# Fitting a Minibinder to Ribosomal Protein uL24

Let's begin with the surface our binder covers on uL24, a protein of the bacterial large ribosomal subunit. It is a patch of loops, strands and short helical turns, where lysines and arginines lie alongside isoleucine, proline and threonine.

Here is the target: MAGKAKIRKDDLVAVTIGKERGKTGKVLRVYPDKGRAIVEKLNFQKRHVRKGHPMAQQGGVIEREAPIPLTNLRLICPKCQEKMRPRFQALESGTRVRVCRKCGEQIG

And here is our starting binder, 75 residues long: SEYMEDIIDAIFDPIEMAIDAFRRKKGRSANERRAFEARIREYRNRVRALIKAGDFDGLEELHEELHAFFDALVQ

This is the structural model for those sequences.
């Protein structure tokens, strides 16, 4: 599963399940061993930080994106803009690329 | 509905993730394997029953439960 990374950093994804359902955003980070990803501007949760924290010198509460389960996300094809589950295609070089299941174009 | 189709499309993913995570760890006993396989069978049965019933809320809850199960395996 994690070695076949259907969702990668910089992908545009849609949330299809849960509280953020219907929203889209760019993947900032993937935690393949945890099966989760951080998606820009989605799933904010409050954090208490100590005085001196780089994001809040006086301390207090800040908001940061929290990890979203990968299974709540679907890739949005950059070419046809449809959310879908990609399929994999092996190139002669041994590199596997993702292919859009809807339009058939290579995604990377 | 579209939401029901989305959850049906996704619901087996955390089961597959749990299977992969279970297999990565070496030294599993035969008892552990049997218990894990029984848990997976039970989860699959519950998924199929909820799909047959059209129970979206139940599928969403089971999806969260399956992720918690996966999280415990990778701890």
């Amino acid at each position: 599963m994690a070695g076949k990374a259907k969702i990668r950093k910089d992908d545009l994804v849609a949330v299809t399940i849960g509280k953020e359902r219907g929203k889209t955003g760019k993947v900032l980070r993937v935690y393949p061993d945890k099966g989760r990803a951080i998606v820009e501007k989605l799933n904010f949760q409050k954090r208490h930080v100590r005085k001196g924290h780089p994001m809040a010198q006086q301390g207090g509460v800040i908001e940061r994106e929290a990890p979203i389960p990968l299974t709540n996300l679907r890739l949005i094809c950059p070419k046809c803009q449809e959310k879908m589950r990609p399929r994999f295609q092996a190139l002669e070089s041994g590199t596997r690329v993702r292919v859009c299941r809807k339009c058939g174009e290579q995604i990377g | 509905s579209e939401y029901m189709e989305d959850i049906i499309d996704a619901i087996f993913d955390p089961i597959e993730m749990a299977i992969d995570a279970f297999r990565r760890k070496k030294g599993r006993s035969a008892n552990e394997r049997r218990a894990f396989e029984a848990r997976i069978r039970e989860y699959r049965n519950r998924v199929r029953a909820l799909i047959k019933a059209g129970d979206f809320d139940g599928l969403e809850e089971l999806h969260e439960e399956l992720h918690a199960f996966f999280d415990a395996l990778v701890q």

Its first and third helices face the target. Each round makes changes to the running best, and I'll say whenever they carry forward. All the structures and binding effects you'll hear about are computed predictions, with no laboratory measurement behind them.

## 1. Position 12

Glutamate in place of the binder's Phe12 appears to have no effect on predicted binding. Neither side chain holds a steady contact with the target from this spot on helix 1, so we keep the starting design.

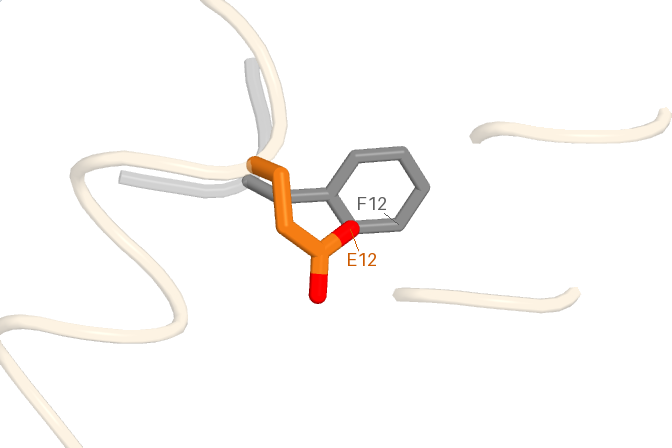
Glutamate in place of Phe12, with the old side chain gray and the new one orange; target residues, blue in these close-ups, are too distant to appear. Each close-up shows one of several predicted models, with close polar atoms joined by dashes; the text follows the consensus of the predictions, so the two can differ.

## 2. Positions 10, 17 and 63

With lysine in place of Ala10, phenylalanine in place of Met17 and asparagine in place of His63, predicted affinity declines from the running best. The variant cannot be placed reliably on the target.

Ala10 originally grazes the target's Ile17, Thr71, Arg74 and Arg85, so lysine may bring both crowding and repulsion. But we also replace Met17, which rests against the target's Met1, and His63, which meets its Ile17 and hydrogen-bonds to its Thr71. Any of these could matter.

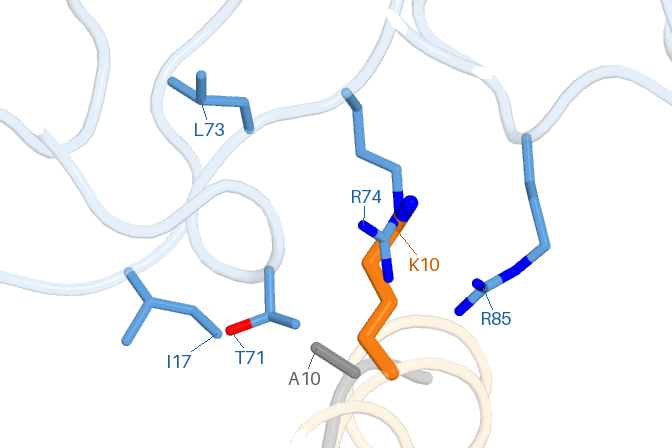
Lysine in place of Ala10, laid onto the earlier pose, with target Ile17, Thr71, Arg74 and Arg85.

## 3. Position 10

Carrying methionine in place of Ala10, the binder is probably weaker than the running best, according to the prediction. Again its placement is uncertain. Methionine is uncharged and the only change here, which suggests that this spot has little room for a long side chain.

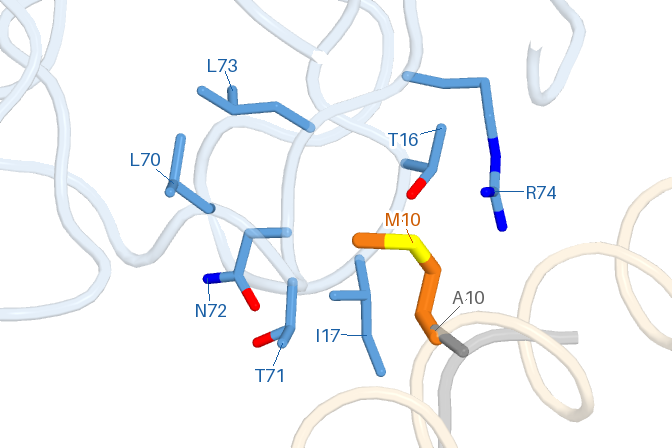
Methionine in place of Ala10, with target residues including Ile17, Thr71 and Arg74.

## 4. Positions 13 and 71

Putting methionine in place of Asp13 and leucine in place of Asp71 compromises predicted affinity and leaves no dependable binding position. The binder's Asp13 forms salt bridges with the target's Arg74 and Arg85, and its Asp71 with the target's Arg36. Hydrophobic side chains cannot replace those pairings, though we can't tell which loss matters more.

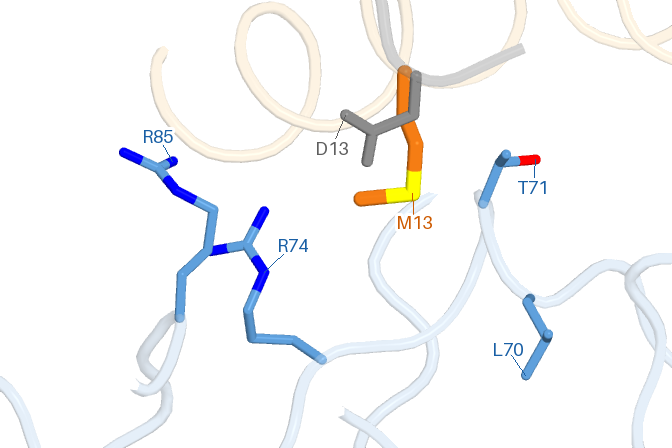
Methionine in place of Asp13, with target Leu70, Thr71, Arg74 and Arg85.

## 5. Position 6

Asparagine in place of Asp6 appears to impair binding in the model, which no longer settles on an arrangement. The aspartate lies against the target's Thr16 and pairs with its Lys83. Asparagine has nearly the same shape, so in this design the charge seems to matter.

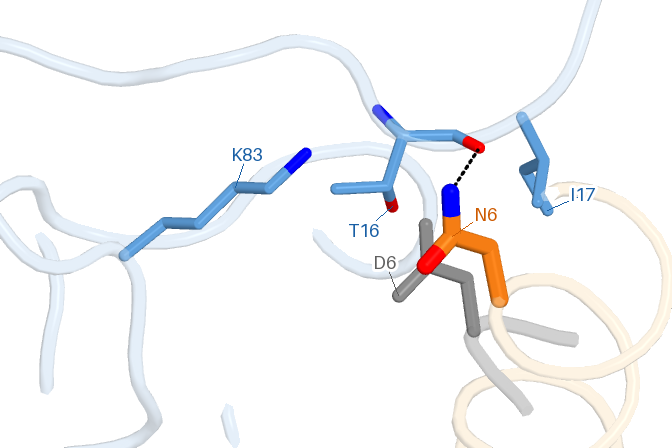
Asparagine in place of Asp6, with target Thr16, Ile17 and Lys83.

## 6. Positions 6 and 70

For serine in place of Asp6 and arginine in place of Phe70, the affinity forecast is a decline, with no trustworthy placement. Serine cannot keep the salt bridge to the target's Lys83. And where Phe70 leans on the target's Lys34, arginine would bring like charges together. Either could contribute.

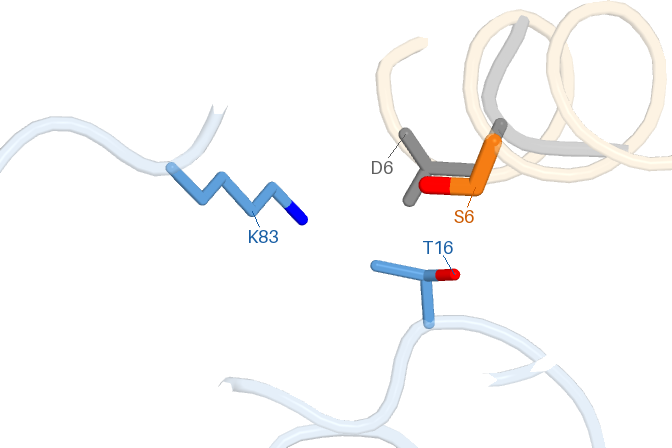
Serine in place of Asp6, laid onto the earlier pose, with target Thr16 and Lys83.

## 7. Positions 67 and 70

Carrying glutamine in place of His67 and serine in place of Phe70, the binder is expected to be weaker, and its position is unresolved. His67 covers the target's Pro69 and hydrogen-bonds to its Thr71, while Phe70 covers its Lys34. Removing both rings plausibly leaves helix 3 with too little contact surface.

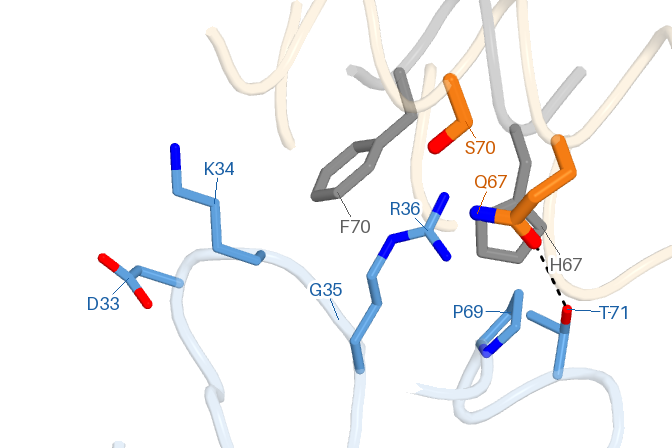
Glutamine in place of His67 and serine in place of Phe70, with target residues including Lys34, Pro69 and Thr71.

## 8. Positions 2 and 7

Aspartate in place of Glu2, with valine in place of Ile7, lowers predicted affinity. The complex is again uncertain. Each change keeps the chemistry but removes a carbon, so the binder may struggle to reach the target's Lys83 from position 2, or its Ile17 from position 7.

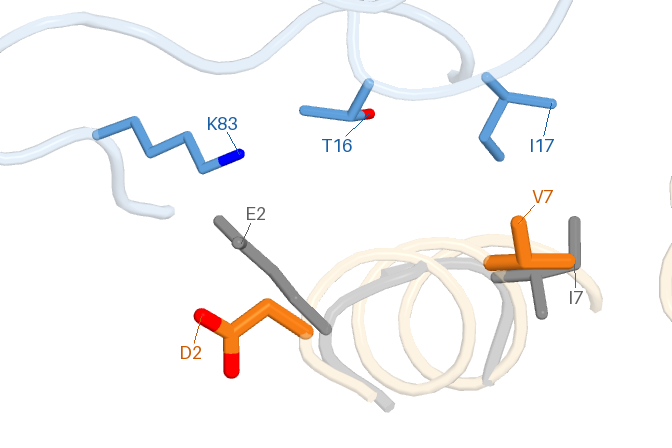
Valine in place of Ile7 and aspartate in place of Glu2, with target Thr16, Ile17 and Lys83.

## 9. Position 14

Isoleucine in place of Pro14 appears to improve predicted binding greatly. Both residues sit against the target's Thr71, so look at the backbone. Proline lacks the amide hydrogen that a helix uses for hydrogen bonding, and removing it may let helix 1 seat better.

Elsewhere, the binder's Ala10 settles onto the target's Thr71 and its Val74 onto Lys34, while Asp6 loses its bridge to the target's Lys83 and Asp9 its bonds to Arg85. This becomes the running best.

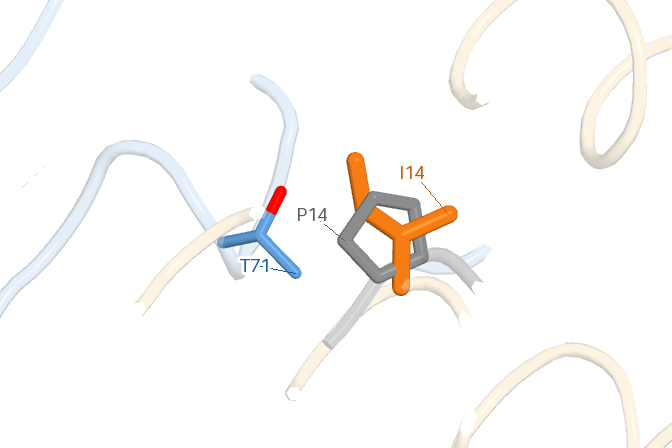
Isoleucine in place of Pro14, with target Thr71.

## 10. Positions 12 and 61

With glutamate in place of Phe12 and arginine in place of Glu61, computed affinity falls below the running best. Glu12 only brushes the target's Arg85, and position 61 makes no lasting contact either way. The binder even gains a hydrogen bond from His67 to the target's Thr71, so the contacts don't explain the decline.

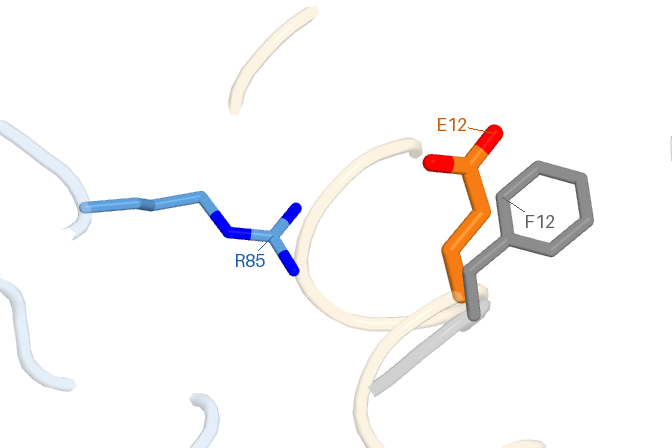
Glutamate in place of Phe12, with target Arg85.

## 11. Position 37

Carrying aspartate in place of Glu37, the binder is modelled as about equal to the running best. This position is on helix 2, and neither acid engages the target. We leave the change behind.

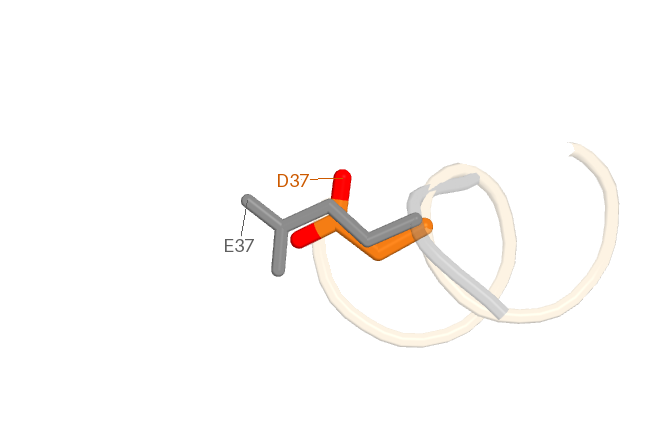
Aspartate in place of Glu37, with no target residue near enough to draw.

## 12. Positions 3, 14 and 64

Introducing glutamate in place of Tyr3, glutamine in place of Ile14 and arginine in place of Glu64 boosts predicted affinity. Tyr3 lies against the target's Ile17 and Arg21; glutamate gives up the former but forms a salt bridge with the latter. Gln14 stays against the target's Thr71 and adds a hydrogen bond, as does the binder's His63. Arg64 has no steady partner, just like the glutamate before it.

The polar pairings are a plausible explanation, though no change is tested alone. All three carry forward.

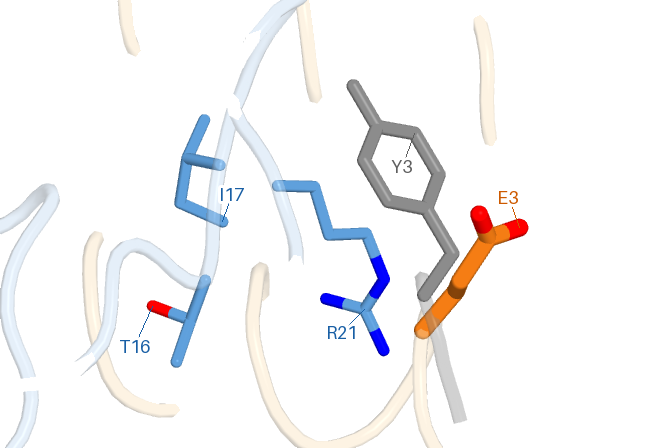
Glutamate in place of Tyr3, with target Thr16, Ile17 and Arg21.

## 13. Positions 56 and 67

Tyrosine in place of Phe56, with isoleucine in place of His67, appears to strengthen binding in the model. Tyr56 just reaches the target's Ile17, where phenylalanine has no steady contact. Ile67 gives up histidine's hydrogen bond to the target's Thr71 but stays against its Pro69. A hydrophobic side chain may suit that ring, although the pair must share the credit. We keep both.

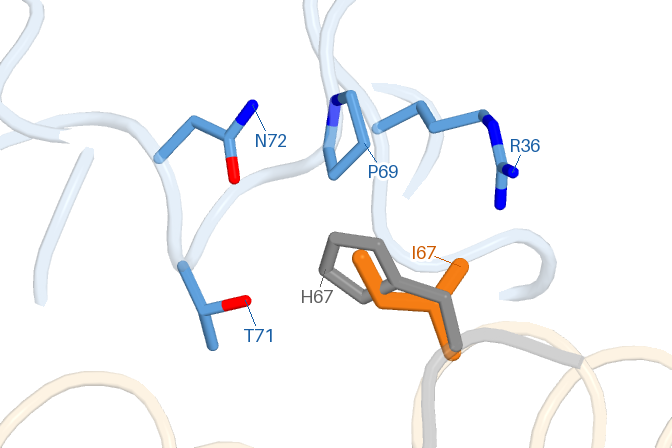
Isoleucine in place of His67, with target Arg36, Pro69, Thr71 and Asn72.

## 14. Positions 6, 67 and 71

With tyrosine in place of Asp6, aspartate in place of Ile67 and tryptophan in place of Asp71, the predicted affinity drops. By now Asp6 bridges to the target's Arg21 and Arg74. Tyrosine lies against its Thr16 and Arg74 without those bridges, and the binder's Glu2 also loses the target's Lys83.

On helix 3, Asp67 takes over the bridge to the target's Arg36 but leaves Pro69, while Trp71 rests on the target's Lys34 and Arg36. The new contacts apparently don't repay the losses.

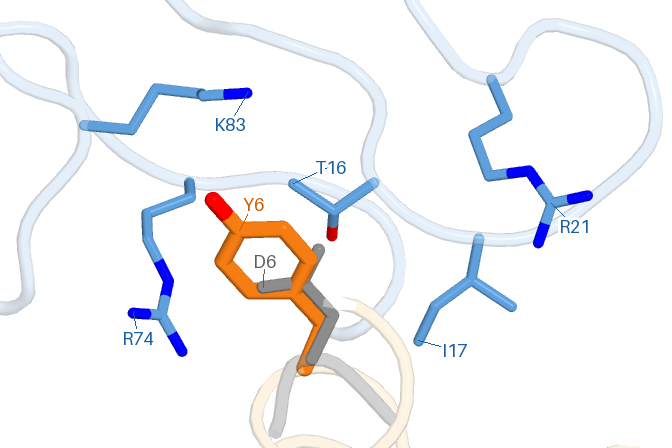
Tyrosine in place of Asp6, with target Thr16, Ile17, Arg21, Arg74 and Lys83.

## 15. Positions 2, 6 and 10

Carrying aspartate in place of Glu2, asparagine in place of Asp6 and serine in place of Ala10, the binder is predicted to be much like the running best. Asp2 loses the target's Lys83, and Asn6 trades salt bridges for hydrogen bonds to its Thr16 and Arg74. Ser10 bonds to the target's Arg74 and Thr71 backbone, and the binder's Asp9 regains a bridge to Arg85.

Remember that Asn6 alone fares worse in round 5. Here, the new bonds may compensate. The running best stays.

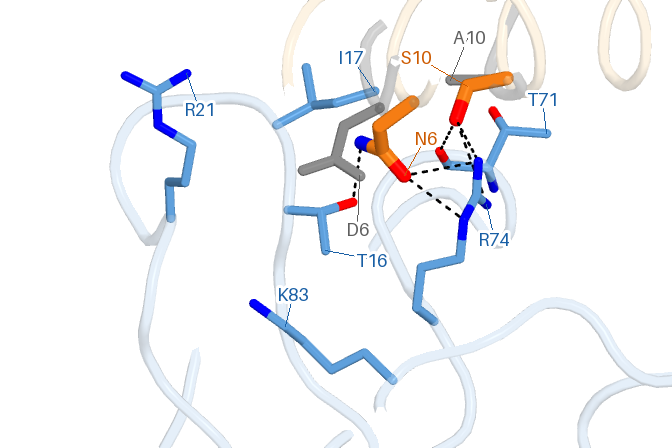
Asparagine in place of Asp6 and serine in place of Ala10, with target residues including Thr16, Thr71 and Arg74.

## 16. Positions 6, 24 and 63

Leucine in place of Asp6, tyrosine in place of Arg24 and serine in place of His63 together cut predicted affinity sharply. Leu6 still meets the target's Thr16 but forms no salt bridges. Ser63 loses histidine's hydrogen bond to the target's Thr71 and only skims its Ile17. Tyr24 gives up a faint contact with the target's Met1. Weakening both interface helices at once may explain the size of the drop.

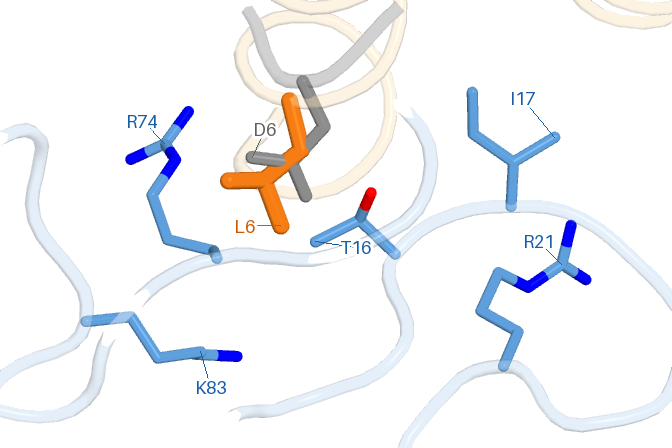
Leucine in place of Asp6, with target Thr16, Ile17, Arg21, Arg74 and Lys83.

## What this target wants

The overall best comes from round 13, with a confidently modelled interface and predicted binding far better than the start. Its new residues are Glu3, Gln14, Tyr56, Arg64 and Ile67.

Here is its sequence: SEEMEDIIDAIFDQIEMAIDAFRRKKGRSANERRAFEARIREYRNRVRALIKAGDYDGLEELHRELIAFFDALVQ

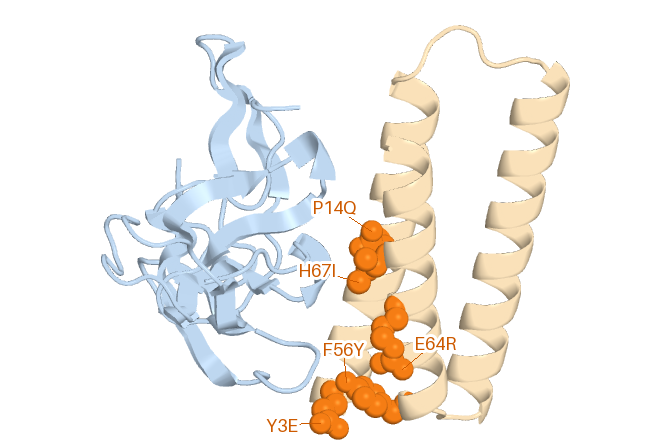
The final complex, with the target pale blue, the binder pale orange and the side chains changed from the start as orange spheres.

So what do the predictions favor? First, acids facing the target's positive charges. The binder's Glu2 pairs with Lys83, Glu3 with Arg21, Asp6 with Arg21 and Arg74, Asp9 with Arg74, Asp13 with Lys6 and Arg85, and Asp71 with Arg36.

Second, a close fit around the target's Ile17 and Thr71. The binder supplies hydrophobic Ile7, a small residue at position 10, and hydrogen bonds from Gln14 and His63. Nearby, its Ile67 covers the target's Pro69, and its Phe70 covers Lys34 and Gly35.

They argue against proline at binder position 14, long side chains at 10, and trading interface acids for hydrophobic residues. Small replacements for His63 or Phe70 also look risky, though those are tested only alongside other changes.